# Nanobody changes at the surface of an FMN reductase

The target was FMN reductase from Propionibacteriaceae.

Target sequence: MSSARQVVVVSGNPRPGSRTSTIATRLAAELGTPQVIELGELAPEFFAADSVAIDAARKSVAEADVLVVATPSYKGSFTGLLKVFLDGFGTGALAGRDVHPVVLAASPAHVGSTTEHLQVVLSELGLQVVPGLALTEEDLVRVDALIAEVAADER

Starting nanobody: QVQLQESGGGLVQPGGSLRLSCAASGSTSSIFAMGWYRQVPGKERELVATIDIFGITYFADSARGRFTISRGNAKNTVYLQMNNLKPEDTAVYYCWSEGISLTEPDTWGQGTQVTVSS

Here is the predicted structure of the unmutated complex.
């Protein structure tokens, strides 16, 4: 029964409901009960002194049992929107939690570089980076099978 | 490669309902998601609702709770059920699709007018 474990999805795509967001949500649903944070919906508030919505979102991440952190590749790396959100946590603040990275990019090279860059930041936050999804367009044809493999391996 | 054909627009009184339909043809196996955007003259198109190959839906705040989105049996048709319509919902509604390709542009229908007026 997947409902016992809270899985928080952080989607770094500025467009809500993006392929990035829905693929990550589908993976999270195989791991537990998903709660989705669309960073695109929060974007106007990121430099406000006292954003209640952003504070609540970061609290949800800190309380999650498992994280799924998802991003498209922009300029060969994860999005600035995702970086701004993650910068609000101190070094090691998320220790003891697993994170499944989800990266979508048009080329294998950008999938590789984006995954590598994201893993460095997630590790700085103390997260245990575990297998996720590193997808090109070719992989999207079989995305359900890839999601199932990740979920099975997590056990 | 994908063609979108819309129907169901029209004039309705506040509080009323309309159902929009959109049928996709052509390279439909390459579709990842379908949905609806709307546009008021002088403003940018705004998202209303989407549904993807997983059946996962997304709704803009203005639509959440009043609209539902679903797919037909063959999964090449999408429906937007709009309930409790308000004058603010008056717009041209465009069927939209995005494909598996991360580099090809999205596909748009020609638009159908929805007018909510006393």
């Amino acid at each position: 029964m997947s409902s016992a474990r809270q899985v928080v999805v952080v989607s770094g795509n500025p467009r809500p409901g993006s392929r990035t967001s829905t693929i990550a949500t589908r993976l999270a649903a195989e791991l537990g009960t998903p709660q989705v944070i669309e960073l695109g919906e929060l974007a106007p508030e990121f430099f406000a002194a006292d954003s209640v919505a952003i504070d609540a979102a970061r609290k949800s991440v800190a309380e999650a049992d498992v994280l799924v952190v998802a991003t498209p590749s922009y300029k060969g790396s994860f999005t600035g929107l995702l970086k701004v959100f993650l910068d609000g946590f101190g070094t090691g603040a998320l220790a003891g939690r697993d994170v499944h990275p989800v990266v979508l990019a048009a080329s294998p090279a950008h999938v590789g570089s984006t995954t590598e860059h994201l893993q460095v930041v997630l590790s700085e936050l103390g997260l245990q980076v575990v297998p996720g999804l590193a997808l090109t367009e070719e992989d999207l044809v079989r995305v359900d099978a890839l999601i199932a493999e990740v979920a099975a391996d997590e056990r | 490669q994908v063609q979108l054909q819309e129907s169901g627009g029209g004039l309705v009184q506040p509080g009323g309902s309309l159902r929009l339909s959109c049928a996709a043809s052509g390279s439909t196996s390459s579709i990842f998601a379908m949905g609806w955007y709307r546009q008021v003259p002088g403003k940018e198109r705004e998202l209303v609702a989407t549904i993807d190959i997983f059946g996962i839906t997304y709704f803009a705040d203005s639509a959440r709770g009043r609209f539902t989105i679903s797919r037909g049996n063959a999964k090449n048709t999408v429906y937007l059920q709009m309930n409790n319509l308000k004058p603010e919902d008056t717009a041209v509604y465009y069927c939209w699709s995005e494909g598996i390709s991360l580099t090809e542009p999205d596909t748009w229908g020609q638009g159908t007018q929805v007018t909510v007026s006393s």

All structures and outcomes here were computed, and none was measured.

## CDR2 and the helix around target Thr22

The first step changed binder aspartate 52 to serine and phenylalanine 54 to methionine (numbered sequentially along the chain). Predicted engagement of the target intensified greatly, and this variant became the incumbent, the design on which further changes were made.

Asp52 had rested against target Thr22 and hydrogen-bonded to it, whereas Ser52 only grazed it. Phe54 had reached target Thr22, Ile23, Arg26, Val143 and Asp144, of which Met54 kept Thr22 and Arg26. Elsewhere, binder Phe32 gained contact with target Thr22, and binder Leu102 traded target Leu140 for Leu104. These contacts hardly explain so large a gain. Removing a partly buried charge may have helped, but neither change was tested alone.

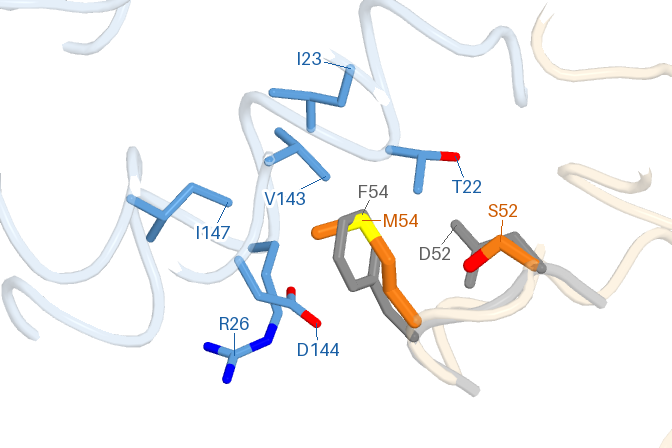
Aspartate 52 to serine and phenylalanine 54 to methionine, with old side chains in gray, new ones in orange, and target residues including Thr22, Ile23 and Arg26 in blue. Here and below, any dashes link polar atoms that lie close in one sampled model; the text follows the consensus of the predictions, so the two can differ.

## CDR3 near target Arg19 and Glu137

When serine 101 to leucine was introduced into the incumbent, predicted binding declined sharply. Ser101 had made a backbone hydrogen bond to target Arg19, and with leucine the binder could not be placed reliably. Leucine has the same backbone groups, so its bulk may have disturbed the shape of the loop.

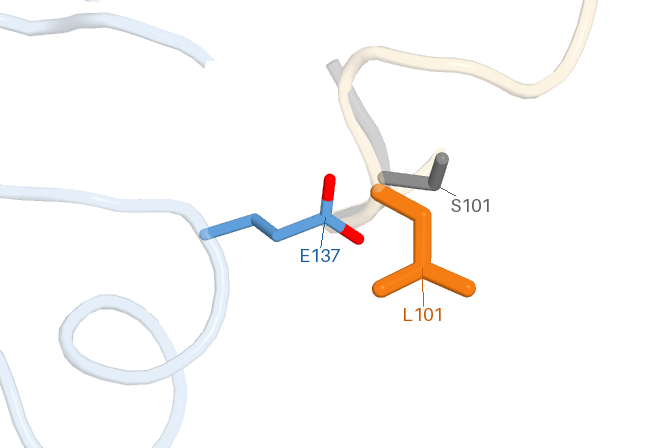
Serine 101 to leucine, laid onto the incumbent's pose beside target Glu137.

With serine 101 to threonine and aspartate 106 to glutamate, the binder was expected to bind far less avidly. Ser101 had bonded to target Arg19, which Asp106 only brushed, and the variant had no dependable binding mode. Both changes were conservative, adding a methyl branch and lengthening an acid, and their effects could not be separated.

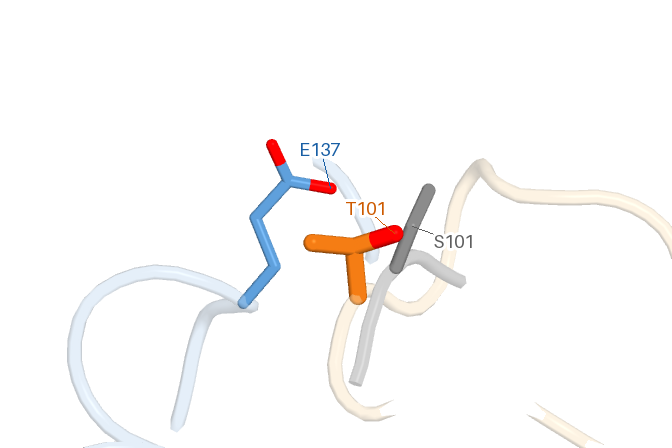
Serine 101 to threonine, with target Glu137.

In terms of predicted binding, leucine 102 to arginine made the binder far inferior to the incumbent. Leu102 had nestled among target Arg19, Leu104, Ala105, Ala106 and Glu137. No convincing complex emerged with arginine, whose long, charged side chain probably suited neither the nonpolar residues nor the neighboring Arg19, despite the nearby glutamate.

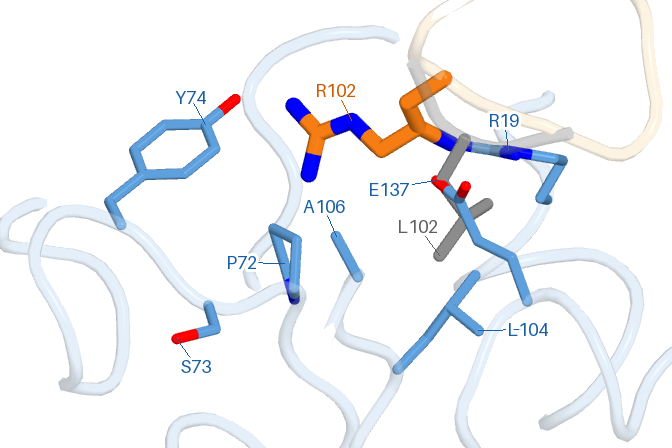
Leucine 102 to arginine, among target residues including Arg19, Tyr74, Leu104 and Glu137.

## The three CDRs along target Pro16 to Arg26

The next step combined phenylalanine 32 to leucine with tyrosine 58 to arginine, and modelled engagement waned severely. In CDR1, Phe32 had covered target Arg19, Thr22 and Ile23. In CDR2, Tyr58 had lain against target Pro16, Gly17 and Glu41, hydrogen-bonding to the last. The variant's position was uncertain, and losing either aromatic ring could have been responsible.

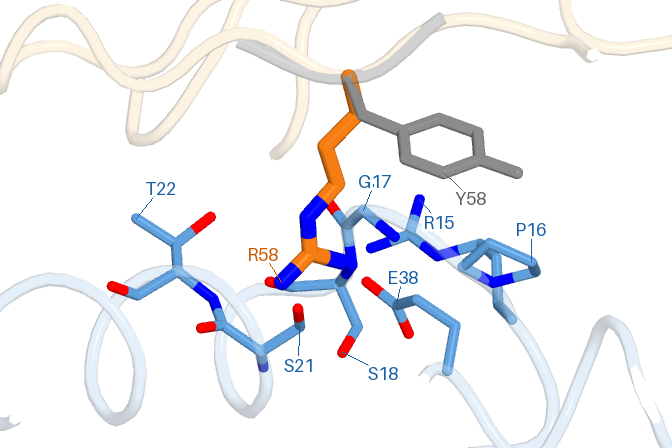
Tyrosine 58 to arginine, laid onto the incumbent's pose near target Pro16, Gly17 and Glu38.

When glycine 99 to alanine was introduced into CDR3, computed binding declined. The backbone hydrogen bond to target Arg19 survived, so the contacts offered no explanation. The loop may favor a conformation that glycine adopts more easily.

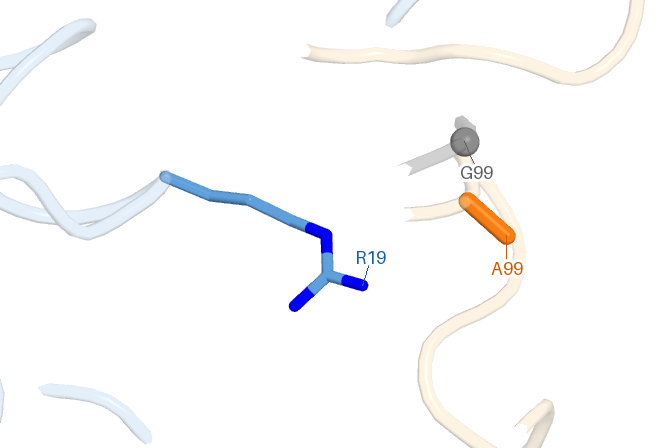
Glycine 99 to alanine, beside target Arg19.

With tyrosine 58 to phenylalanine, the binder was predicted to hold the target less avidly. The ring still met target Pro16, Gly17 and Glu41 and now touched Glu38 too, but the hydrogen bond to Glu41 disappeared. Since only the hydroxyl had been removed, that bond was probably worth more than the added contact.

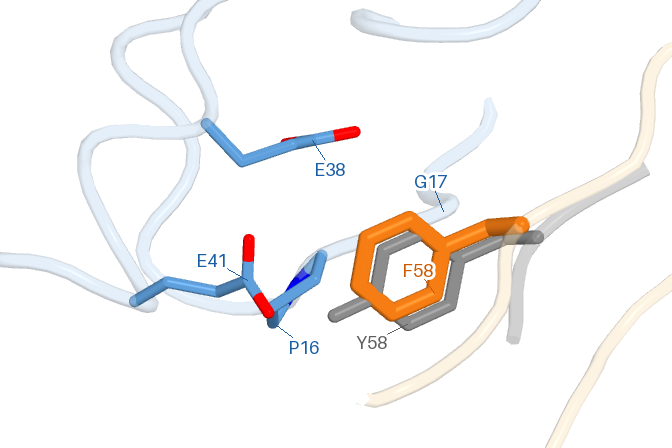
Tyrosine 58 to phenylalanine, with target Pro16, Gly17, Glu38 and Glu41.

For computed binding, isoleucine 56 to aspartate together with tyrosine 58 to serine left the design far behind the incumbent. Ile56 had leaned on Thr22 and Thr25 in the target's helix, while Tyr58 had spanned target Pro16, Gly17 and Glu41. The variant gave no trustworthy arrangement. Both changes replaced substantial packing surface with a short polar side chain, and either could have been costly.

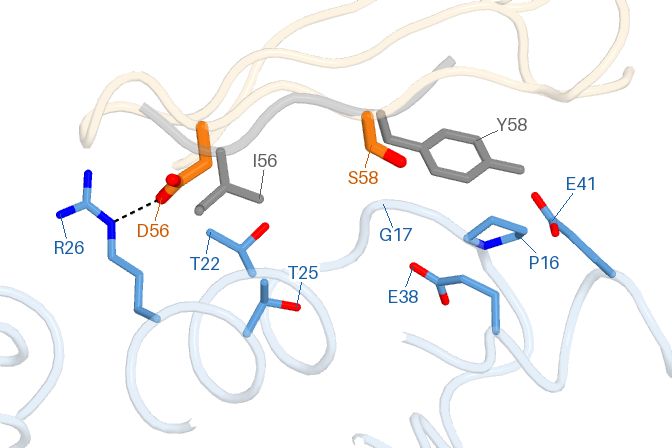
Isoleucine 56 to aspartate and tyrosine 58 to serine, near target Pro16, Thr22, Thr25 and Glu41.

## CDR2 between target Ile23 and Val143

Predicted engagement by the methionine 54 to leucine variant intensified, and it became the incumbent, carrying Ser52 with it. Met54 had touched target Thr22 and Arg26. Leu54 kept these and recovered Ile23 and Val143, which the original phenylalanine had also reached, while binder Ser52 settled against target Thr22. A compact, branched hydrophobe seemed to fit between these helices better than flexible methionine.

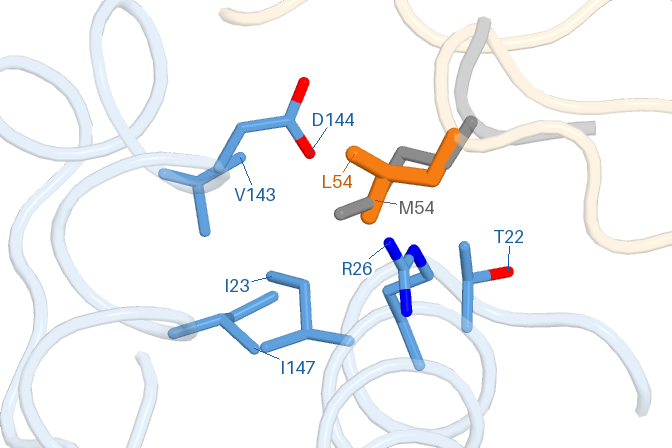
Methionine 54 to leucine, with target residues including Thr22, Ile23, Arg26 and Val143.

## CDR3 and target Arg15 and Arg19

When serine 101 to isoleucine and aspartate 106 to tyrosine entered the new incumbent, predicted binding fell steeply. Asp106 had made no lasting contact, whereas Tyr106 lay against target Arg15 and hydrogen-bonded to it. However, Ile101 lost the backbone bond to target Arg19 and merely skimmed that residue and Glu137, and binder Ser52 lost its contact with target Thr22. The earlier leucine result made position 101 the likelier cause, though this step did not isolate it.

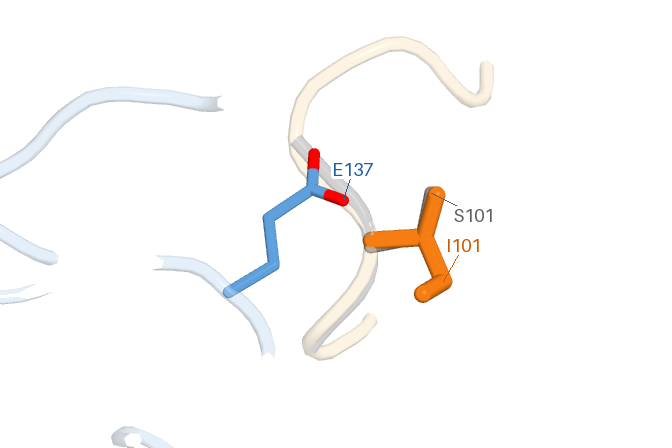
Serine 101 to isoleucine, beside target Glu137.

With glutamate 98 to aspartate, the binder was expected to bind less avidly. Like Glu98, Asp98 formed salt bridges with target Arg15 and Arg19 and rested against Arg19, so no lost contact accounted for the decline. The shorter acid perhaps reached the arginines with poorer geometry.

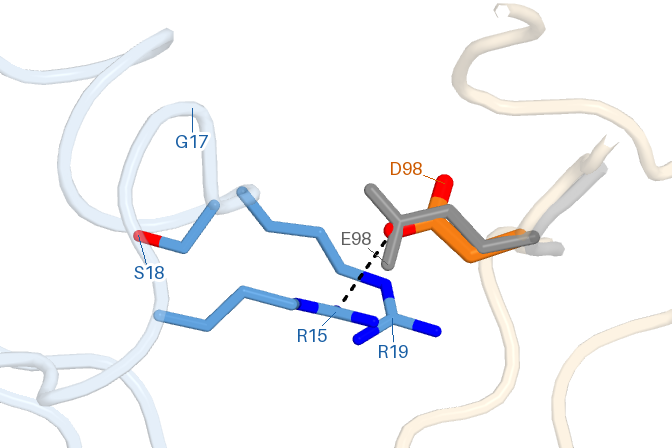
Glutamate 98 to aspartate, with target Arg15, Gly17, Ser18 and Arg19.

In modelled binding, glycine 99 to serine plus leucine 102 to glutamate made the design much inferior to the incumbent. Gly99 had bonded through its backbone to target Arg19. Leu102 had occupied the patch around target Leu104, Ala105 and Ala106, and in this incumbent it also made a backbone hydrogen bond to target Glu137. The variant could not be positioned with any certainty. Both positions had already resisted single changes, so a constrained loop and a charge on a nonpolar patch were each plausible causes.

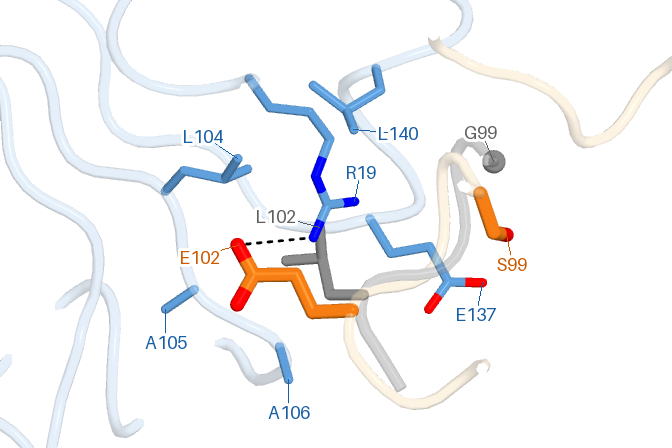
Glycine 99 to serine and leucine 102 to glutamate, near target Arg19, Leu104, Ala106 and Glu137.

## The CDR2 and CDR3 sides of the interface

Computed engagement by the serine 52 to threonine variant waned. Thr52 touched target Thr22 as serine had, but binder Phe32 and Leu54 both lost contact with that residue. The extra methyl group may have held these neighbors off the helix.

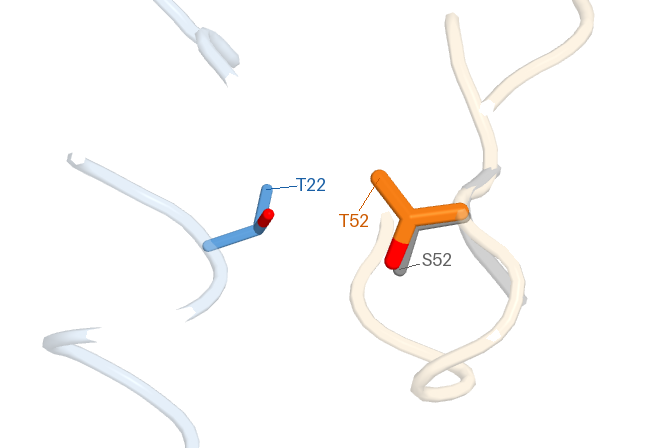
Serine 52 to threonine, beside target Thr22.

When glutamate 98 to valine and serine 101 to arginine were introduced, predicted binding declined. Val98 still touched target Arg19 but could not form the salt bridges to it and Arg15. Arg101 lost the backbone bond and only brushed target Arg19 and Glu137, while binder Ser52 slipped from target Thr22. Either change could have contributed, and the contacts did not explain why the decline was milder than with other replacements of Ser101.

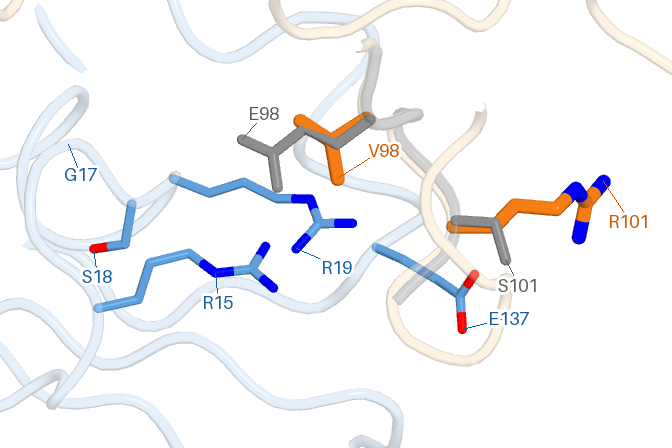
Glutamate 98 to valine and serine 101 to arginine, near target Arg15, Arg19 and Glu137.

With leucine 54 to tyrosine and leucine 102 to glutamate, the binder was predicted to bind far less avidly. Leu54 had sat among target Thr22, Ile23, Arg26 and Val143, and Leu102 against the patch around target Leu104. No reliable complex was found for the variant. Every design with a charge at binder position 102 had fared similarly, so this step said little about tyrosine at 54.

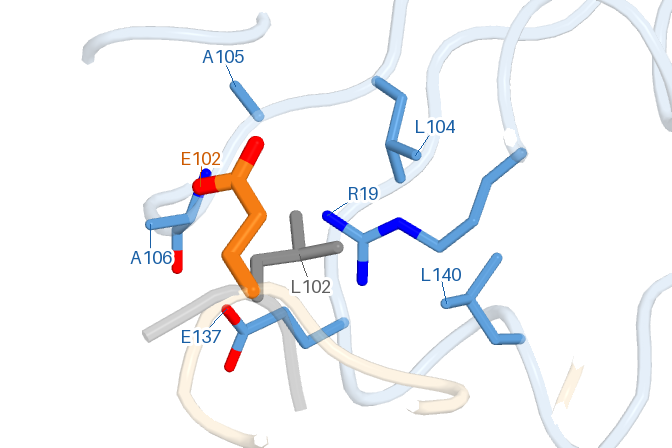
Leucine 102 to glutamate, with target residues including Arg19, Leu104, Ala105 and Glu137.

## The whole interface

The best design carried aspartate 52 to serine and phenylalanine 54 to leucine. Its interface was modelled with confidence, and its predicted binding was far better than that of the starting nanobody.

Final sequence: QVQLQESGGGLVQPGGSLRLSCAASGSTSSIFAMGWYRQVPGKERELVATISILGITYFADSARGRFTISRGNAKNTVYLQMNNLKPEDTAVYYCWSEGISLTEPDTWGQGTQVTVSS

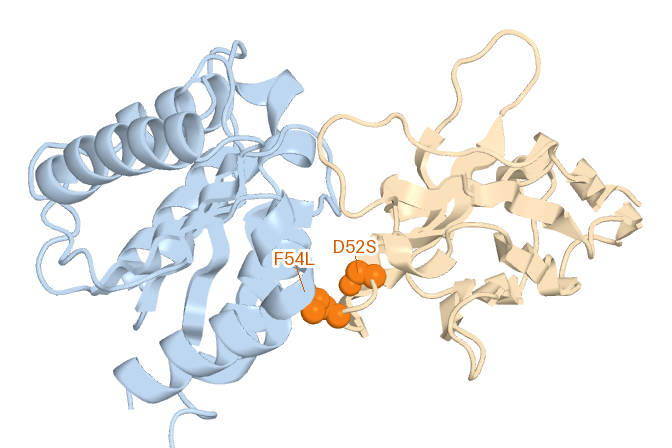
The final complex, with the target in pale blue, the binder in pale orange, and the changed binder side chains Ser52 and Leu54 as orange spheres.

Along the target's Thr22 helix, the predictions favored a small, neutral serine at binder position 52 and a branched, nonpolar leucine at 54. Binder Phe32 and Ile56 added hydrophobic contact there, although neither was changed alone. At binder position 58 they favored tyrosine, with its ring against target Pro16 and Gly17 and its hydroxyl available to Glu41.

In CDR3 they favored the starting residues: glutamate at 98 to reach target Arg15 and Arg19, small Gly99 and Ser101 where the backbone met Arg19, and leucine at 102 for the patch around target Leu104. The changes to avoid, by these predictions, were added bulk at binder positions 52, 99 or 101, a charge at 102, a shortened or missing acid at 98, and loss of the tyrosine hydroxyl at 58.